The target is an autolysin from Streptococcus, an amidase that cleaves the bacterial cell wall. Its site is built largely from loops and helices, where many acidic side chains lie among a few nonpolar ones.

Target sequence: MNGETYYIDTKDISLQQTNAINQYIAETLAYSHSEITDSIEKSFEQSAYKTSDSKPRGIIIHDTGVDDSTIQSEVNYMVQNYDEKGIFVHSFIDDATILRIADENYEAQGAGAKANPYYIQFELTHGTSQDSFAKQLANAAYYTAYILKKYDLPVTLGQENSDGTIWIHEMVSNYLGETDHVDPTDYWSESANDYFGSDYDVEDFVELVQAYYNTL

The starting design is a helical minibinder of 69 residues: NDDTDELFANPYFRRQLLDRFERHVYAGSKQSIEYMIERYARQFERRHGRPPTPEQRRILRELGREAQQ

This is the structural model for those sequences.
């Protein structure tokens, strides 16, 4: 007689966002998101993750650091320069597009030697309005939740002891080393202030990811 | 010496920063390379507690010029 377990509707739990931008995503955007699409670049080297099961242990969020670039311009640059620079990420995300350019079953090369062997990585282009910034966060949170569910991983914040599944590049710099980047912290903080009059950080993002994760 | 002097002497760091400036130019951004240098200088100050030194800023301008070539 084990079939009568009830749980609280995760939709009800996810309605209680504490950040104003997450509330906008919940109420105005109704947790909408773009489809994940593929344009896999064949020239990127495929190396197995260095985890015990050859699967990623989480995900790292970047921003491009560049205003006015498009996903297309960023992908073209990355592909054209891969032979000399050896840098690539798995995906690019803006307000309308979630584009995978590398097979998630293999490492990317975007966050230095301590992180690259363990995490899926994506880059955010820069939004230009309140609505586009919020839609991009929604797409990023959905993609993050999708990845975590795909690889049977929990929604947890990265920590100094290297535990946790959700990282921003700044945390890789601070906790793991061999890189000295602070993205996407400044992009998120500046955009949140400019468009919503508020702040936004990785803890707010983890809360948003949890909401999407509960629906998958 | 200062940890940030070691950072600016690091060829990996210089290559990463040059790459960011080159992506800015490649994108055809409306923002000047000087705008990108100033944005980096603000990020640097937030991370390290002080602005880049005059010599570090000279290096940023050299990288900006290289990115435009």
């Amino acid at each position: 007689m084990n079939g009568e377990t009830y749980y609280i509707d995760t939709k009800d739990i996810s309605l209680q966002q504490t950040n104003a931008i997450n509330q906008y995503i919940a109420e105005t955007l109704a947790y909408s998101h773009s489809e994940i699409t593929d344009s896999i670049e064949k020239s990127f080297e495929q190396s197995a993750y260095k985890t015990s099961d050859s699967k990623p242990r989480g995900i790292i969020i970047h921003d491009t650091g560049v205003d006015d670039s498009t996903i297309q311009s960023e992908v073209n640059y990355m592909v054209q320069n891969y032979d000399e620079k050896g840098i690539f990420v798995h995906s690019f995300i803006d307000d309308a597009t979630i584009l995978r350019i590398a097979d998630e079953n293999y490492e990317a090369q975007g966050a230095g030697a301590k992180a690259n062997p363990y995490y899926i990585q994506f880059e955010l282009t820069h939004g230009t309005s309140q609505d586009s910034f919020a839609k991009q966060l929604a797409n990023a949170a959905y993609y993050t939740a999708y990845i975590l569910k795909k690889y049977d991983l929990p929604v947890t914040l990265g920590q100094e002891n290297s535990d946790g599944t959700i990282w921003i590049h700044e945390m890789v710099s601070n906790y793991l080393g061999e890189t000295d980047h602070v993205d996407p912290t400044d992009y998120w903080s500046e955009s949140a202030n400019d468009y919503f009059g508020s702040d936004y950080d990785v803890e707010d993002f983890v809360e948003l990811v949890q909401a999407y994760y509960n629906t998958l | 010496n200062d940890d940030t002097d070691e950072l600016f002497a690091n060829p990996y760091f210089r290559r990463q920063l040059l790459d960011r400036f080159e992506r800015h130019v490649y994108a055809g951004s409306k923002q000047s390379i000087e705008y990108m240098i100033e944005r980096y200088a603000r990020q640097f100050e937030r991370r390290h507690g002080r602005p880049p030194t005059p010599e570090q800023r000279r290096i940023l301008r050299e990288l900006g010029r290289e990115a435009q070539q």

All structures and binding effects described here are computed, and none has been tested by experiment.

The binder's second helix lies against target Tyr77, and the following loop meets target Asp68. Its third helix reaches from target Asp67 to Asp180 and Asp186. Each mutant is made from the running best, initially this design, and compared with it.

The first mutant is Q31N/Q43G. Binder Gln31, in the loop, only grazes target Asp67 and Asp68, while Gln43, in the third helix, rests on target Val182 and Asp186. Predicted affinity falls. Asn31 remains peripheral, Gly43 gives up the packing, and binder Arg47 loses its bonds to target Asn174 and Asp180. Glycine, which also tends to loosen helices, is the likelier cause, though it is not tested alone.

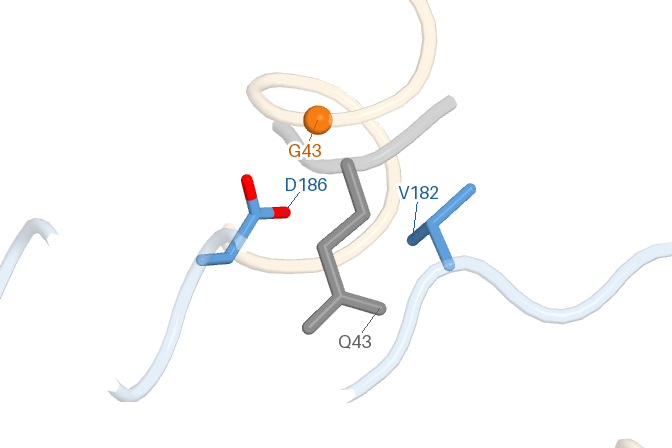
Q43G beside target Val182 and Asp186, with the old side chain gray, the new residue orange and target residues blue. Each close-up shows one of several predicted models, with close polar atoms joined by dashes; the text goes by what most predictions agree on, which may be fewer bonds.

E22K/R23Q/K30E alters three charged residues. In the second helix, Glu22 pairs with target Lys85 and Arg23 with target Glu74 and Glu123, and both touch target Tyr77. The backbone of binder Lys30 hydrogen-bonds to target Asp68. The predicted loss is large, and no reliable binding arrangement emerges. Disrupted charge pairing is a plausible reason.

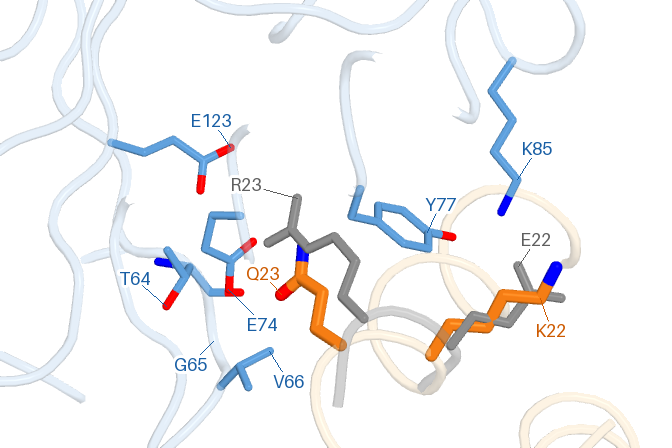
R23Q and E22K laid onto the earlier design's pose, near target Glu74, Tyr77, Lys85 and Glu123.

R39M replaces a third-helix arginine that hydrogen-bonds to the backbone of target Gly65 and forms a salt bridge with target Asp67. The modelled interaction gets weaker. Methionine finds no lasting partner, probably because it offers this acidic loop neither a charge nor a hydrogen-bond donor.

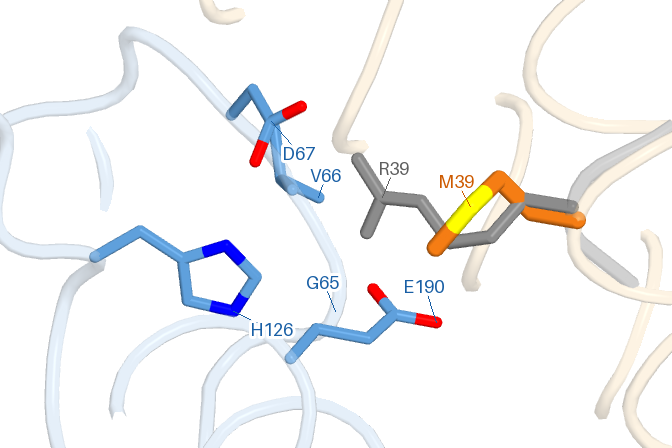
R39M with target Gly65, Val66 and Asp67.

In Y26E/Q31R/M36E, the most engaged residue is Tyr26 of the second helix, which lies across target Ser73, Asn76, Tyr77 and Gln80 and hydrogen-bonds to the last. Binder Gln31 skims target Asp67 and Asp68, and Met36 skims target Gly65. The combination is predicted to be strongly deleterious, and the binder cannot be placed with confidence. Losing the aromatic ring may matter, as may adding carboxylates near an acidic surface.

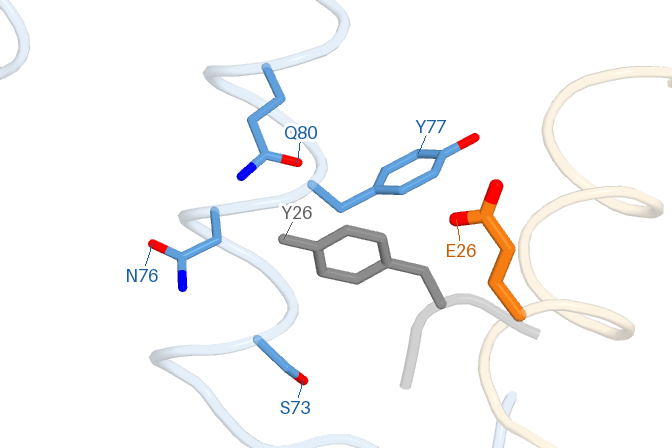
Y26E with target Ser73, Asn76, Tyr77 and Gln80.

Q43S shortens the glutamine that rests on target Val182 and Asp186. The result is a predicted loss. Serine hydrogen-bonds to Asp186 but no longer covers Val182, suggesting that the new bond does not repay the lost packing.

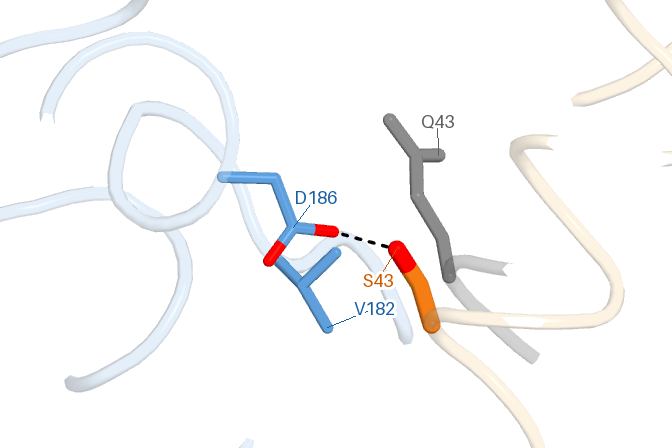
Q43S with target Val182 and Asp186.

R20F/R23K changes two second-helix arginines. Arg20 lightly touches target Gly65, Val66 and His181, whereas Arg23 bridges target Glu74 and Glu123. Predicted affinity drops, and the pose becomes uncertain. Lysine keeps the charge but may not span the glutamates as a broad guanidinium group does, although the phenylalanine could also be responsible.

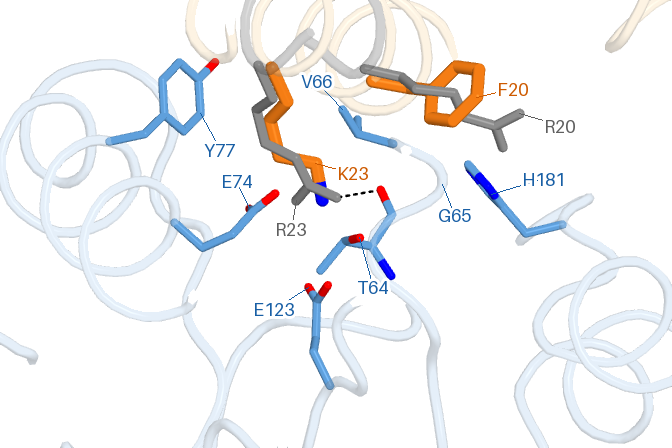
R23K and R20F with target Val66, Glu74, Glu123 and His181.

R23N/Y26H replaces both the arginine paired with those glutamates and the tyrosine lying along the target helix from Ser73 to Gq.

Correction aside, the modelled interaction gets much weaker, with no dependable pose. Both new side chains are smaller, and they probably sacrifice charge pairing and packing around target Tyr77 together.

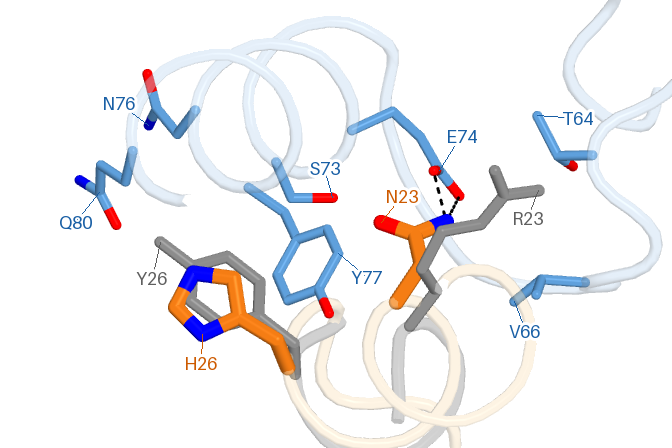
R23N and Y26H with target Ser73, Glu74, Tyr77 and Gln80.

H24Q/Y26E/Q43N involves binder His24, in marginal contact with target Val66, along with Tyr26 on the target's Tyr77 helix and Gln43 on target Val182 and Asp186. Predicted affinity falls. The complex is too uncertain for contacts to be read, but Y26E is shared with an earlier loss, which casts suspicion on removing the ring.

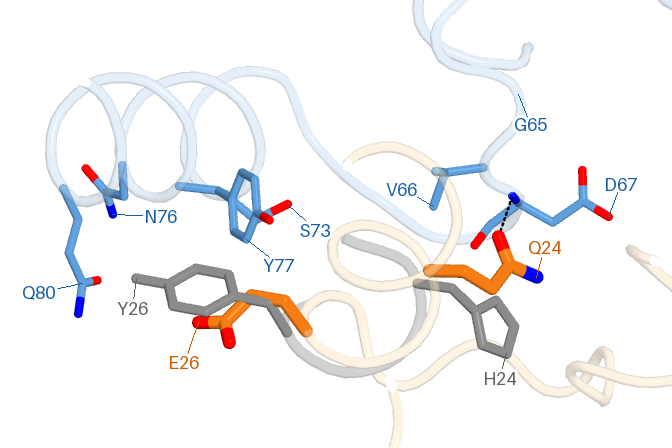
Y26E and H24Q with target Val66, Ser73, Tyr77 and Gln80.

E6K/Q43R/R50K changes the same glutamine over target Val182 and Asp186, plus binder Glu6 and Arg50, which have no regular partners. A large predicted loss follows, without a well-defined pose. Arginine might be too bulky at position 43 despite the nearby aspartate, but its effect is not isolated.

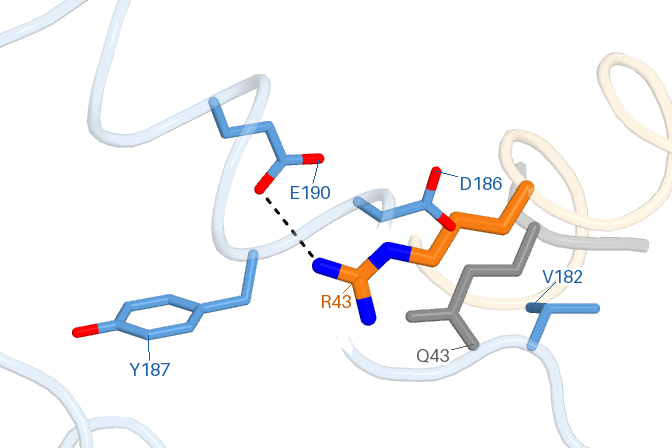
Q43R with target Val182, Asp186, Tyr187 and Glu190.

L7H/A27L/R39S spans three helices. Binder Leu7 lies against target Asp180, Ala27 against target Ser69, and Arg39 bonds to target Gly65 and Asp67. The mutant is predicted to be about neutral and is not carried forward. His7 keeps little contact and Ser39 none that persists, but Leu27 spreads over target Val66, Ser69 and Ser73. Fuller packing there may offset the losses.

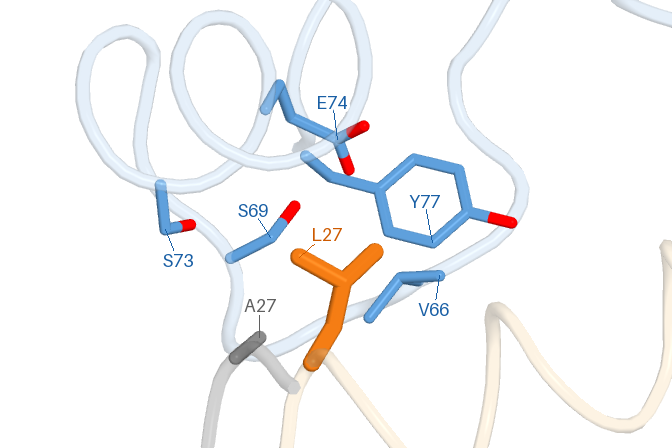
A27L with target Val66, Ser69 and Ser73.

Q16N/Q31K changes second-helix Gln16, which touches and hydrogen-bonds to target His181, and Gln31, at the edge of target Asp67 and Asp68. Predicted affinity rises, and this mutant becomes the running best. Lys31 forms a salt bridge with target Asp67, while Asn16 largely withdraws from His181. The new charge pair is the more plausible source of the gain, though the changes come together.

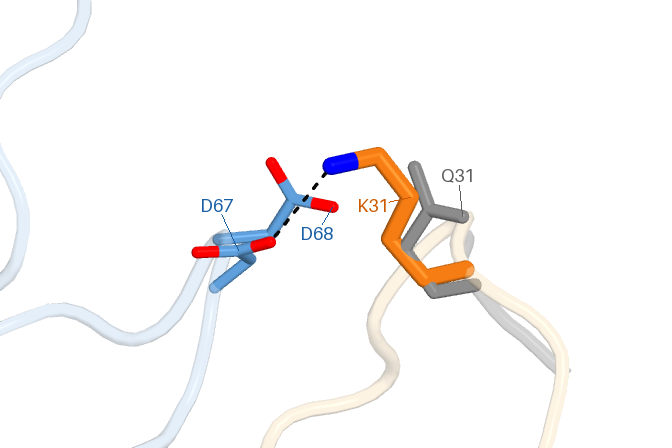
Q31K with target Asp67 and Asp68.

Y26R/A27S replaces the tyrosine on target Ser73, Asn76, Tyr77 and Gln80 and the alanine on target Ser69. Predicted affinity falls sharply, and no trustworthy placement is found. A flexible arginine may be a poor substitute for a flat ring on this uncharged patch.

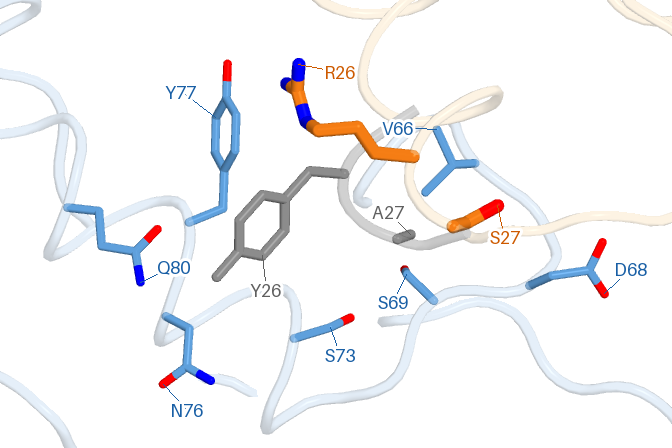
Y26R and A27S with target Ser69, Ser73, Tyr77 and Gln80.

A27Q alone lengthens the side chain facing target Ser69. The modelled interaction gets stronger, and the change is kept. Gln27 retains that contact and reaches target Ser73 and Glu74, hydrogen-bonding to both. It appears to fill a polar space that alanine leaves open, outweighing the contacts that binder Asp19 and Tyr26 lose nearby.

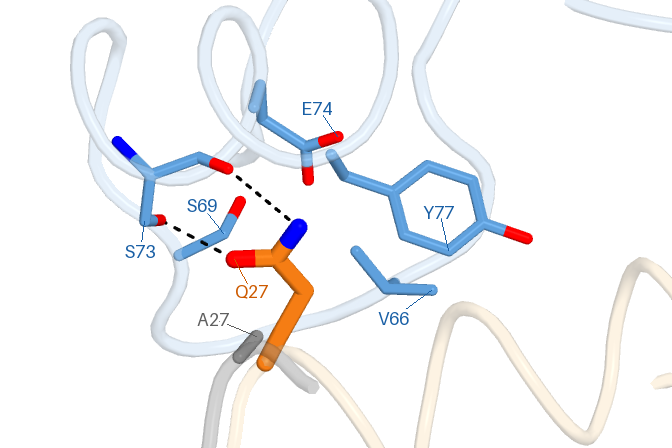
A27Q with target Ser69, Ser73 and Glu74.

R46I/R47G removes adjacent third-helix arginines. In the running best, Arg46 pairs with target Glu170 and Asp186, while Arg47 pairs with target Glu170, hydrogen-bonds to Asn174 and leans on Val182. The predicted loss is large, and the binding geometry is unresolved. This acidic patch probably needs positive partners, and glycine may also destabilize the helix.

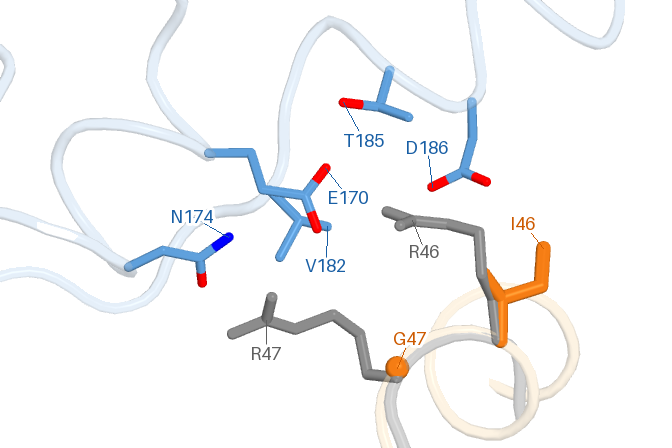
R46I and R47G laid onto the earlier design's pose, near target Glu170, Asn174, Val182 and Asp186.

Y12W/N16E/Q43N changes second-helix Tyr12 and Asn16, neither now in steady contact, and Gln43 on target Val182 and Asp186. The combination is predicted to be beneficial and becomes the running best. The binder shifts, setting Trp12 against target Ala111 and Gly112 and Glu16 against target Ile87 and His181, with a hydrogen bond to the histidine. Asn43 still covers target Val182, and binder Leu7 settles on target Glu178, Thr179 and Asp180. A broader interface may explain the gain, which cannot be assigned to any one change.

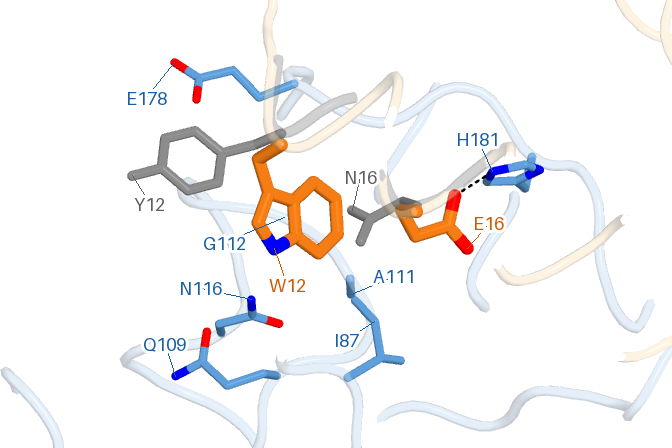
Y12W and N16E, with the old binder laid onto the new pose, near target Ile87, Ala111, Gly112 and His181.

R47Q replaces an arginine that now forms a salt bridge with target Asp180, hydrogen-bonds to target Asn174 and the Ser173 backbone, and rests on target Val182. Predicted affinity falls. Glutamine hydrogen-bonds to Asn174 and Asp180 but loses the salt bridge and packing, so both charge and reach seem to matter.

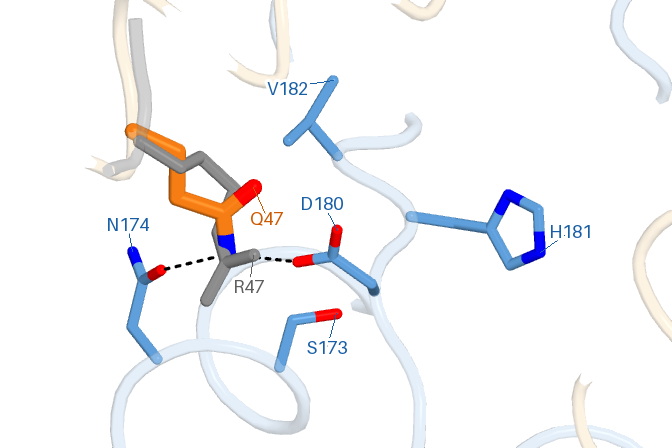
R47Q with target Ser173, Asn174, Asp180 and Val182.

The best design overall carries Y12W/Q16E/A27Q/Q31K/Q43N, with a confidently modelled interface and a large predicted gain over the start: NDDTDELFANPWFRRELLDRFERHVYQGSKKSIEYMIERYARNFERRHGRPPTPEQRRILRELGREAQQ

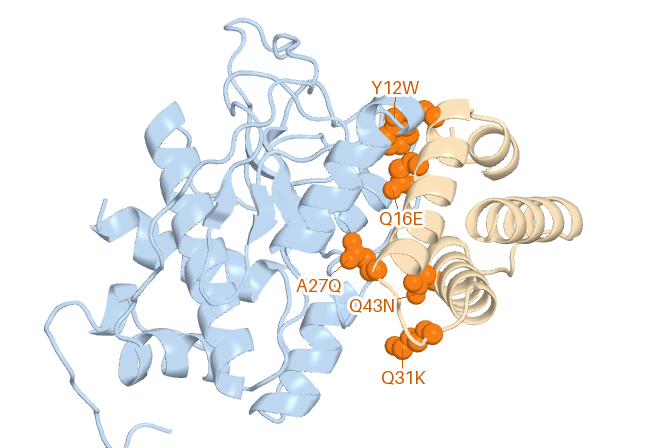
The final complex, with the target pale blue, the binder pale orange and side chains that differ from the start as orange spheres.

The predictions favor a binder that meets this target's acids with long, positive side chains: Arg23 for target Glu74 and Glu123, Lys31 for target Asp67, Arg46 for target Asp186 and Arg47 for target Asp180, with Arg39 bonding to the target's Gly65 backbone. Along the target's Tyr77 helix, they favor an aromatic Tyr26 and a hydrogen-bonding Gln27, with Glu22 paired to target Lys85. Binder Trp12, Glu16 and Asn43 are supported as a set, providing a broad ring, a partner for target His181 and packing on target Val182. Changes to avoid include stripping charge from the bridging arginines and shrinking position 43 to glycine or serine. Every mutant that replaces Arg23 or Tyr26 is also predicted to be deleterious, although neither is ever changed alone.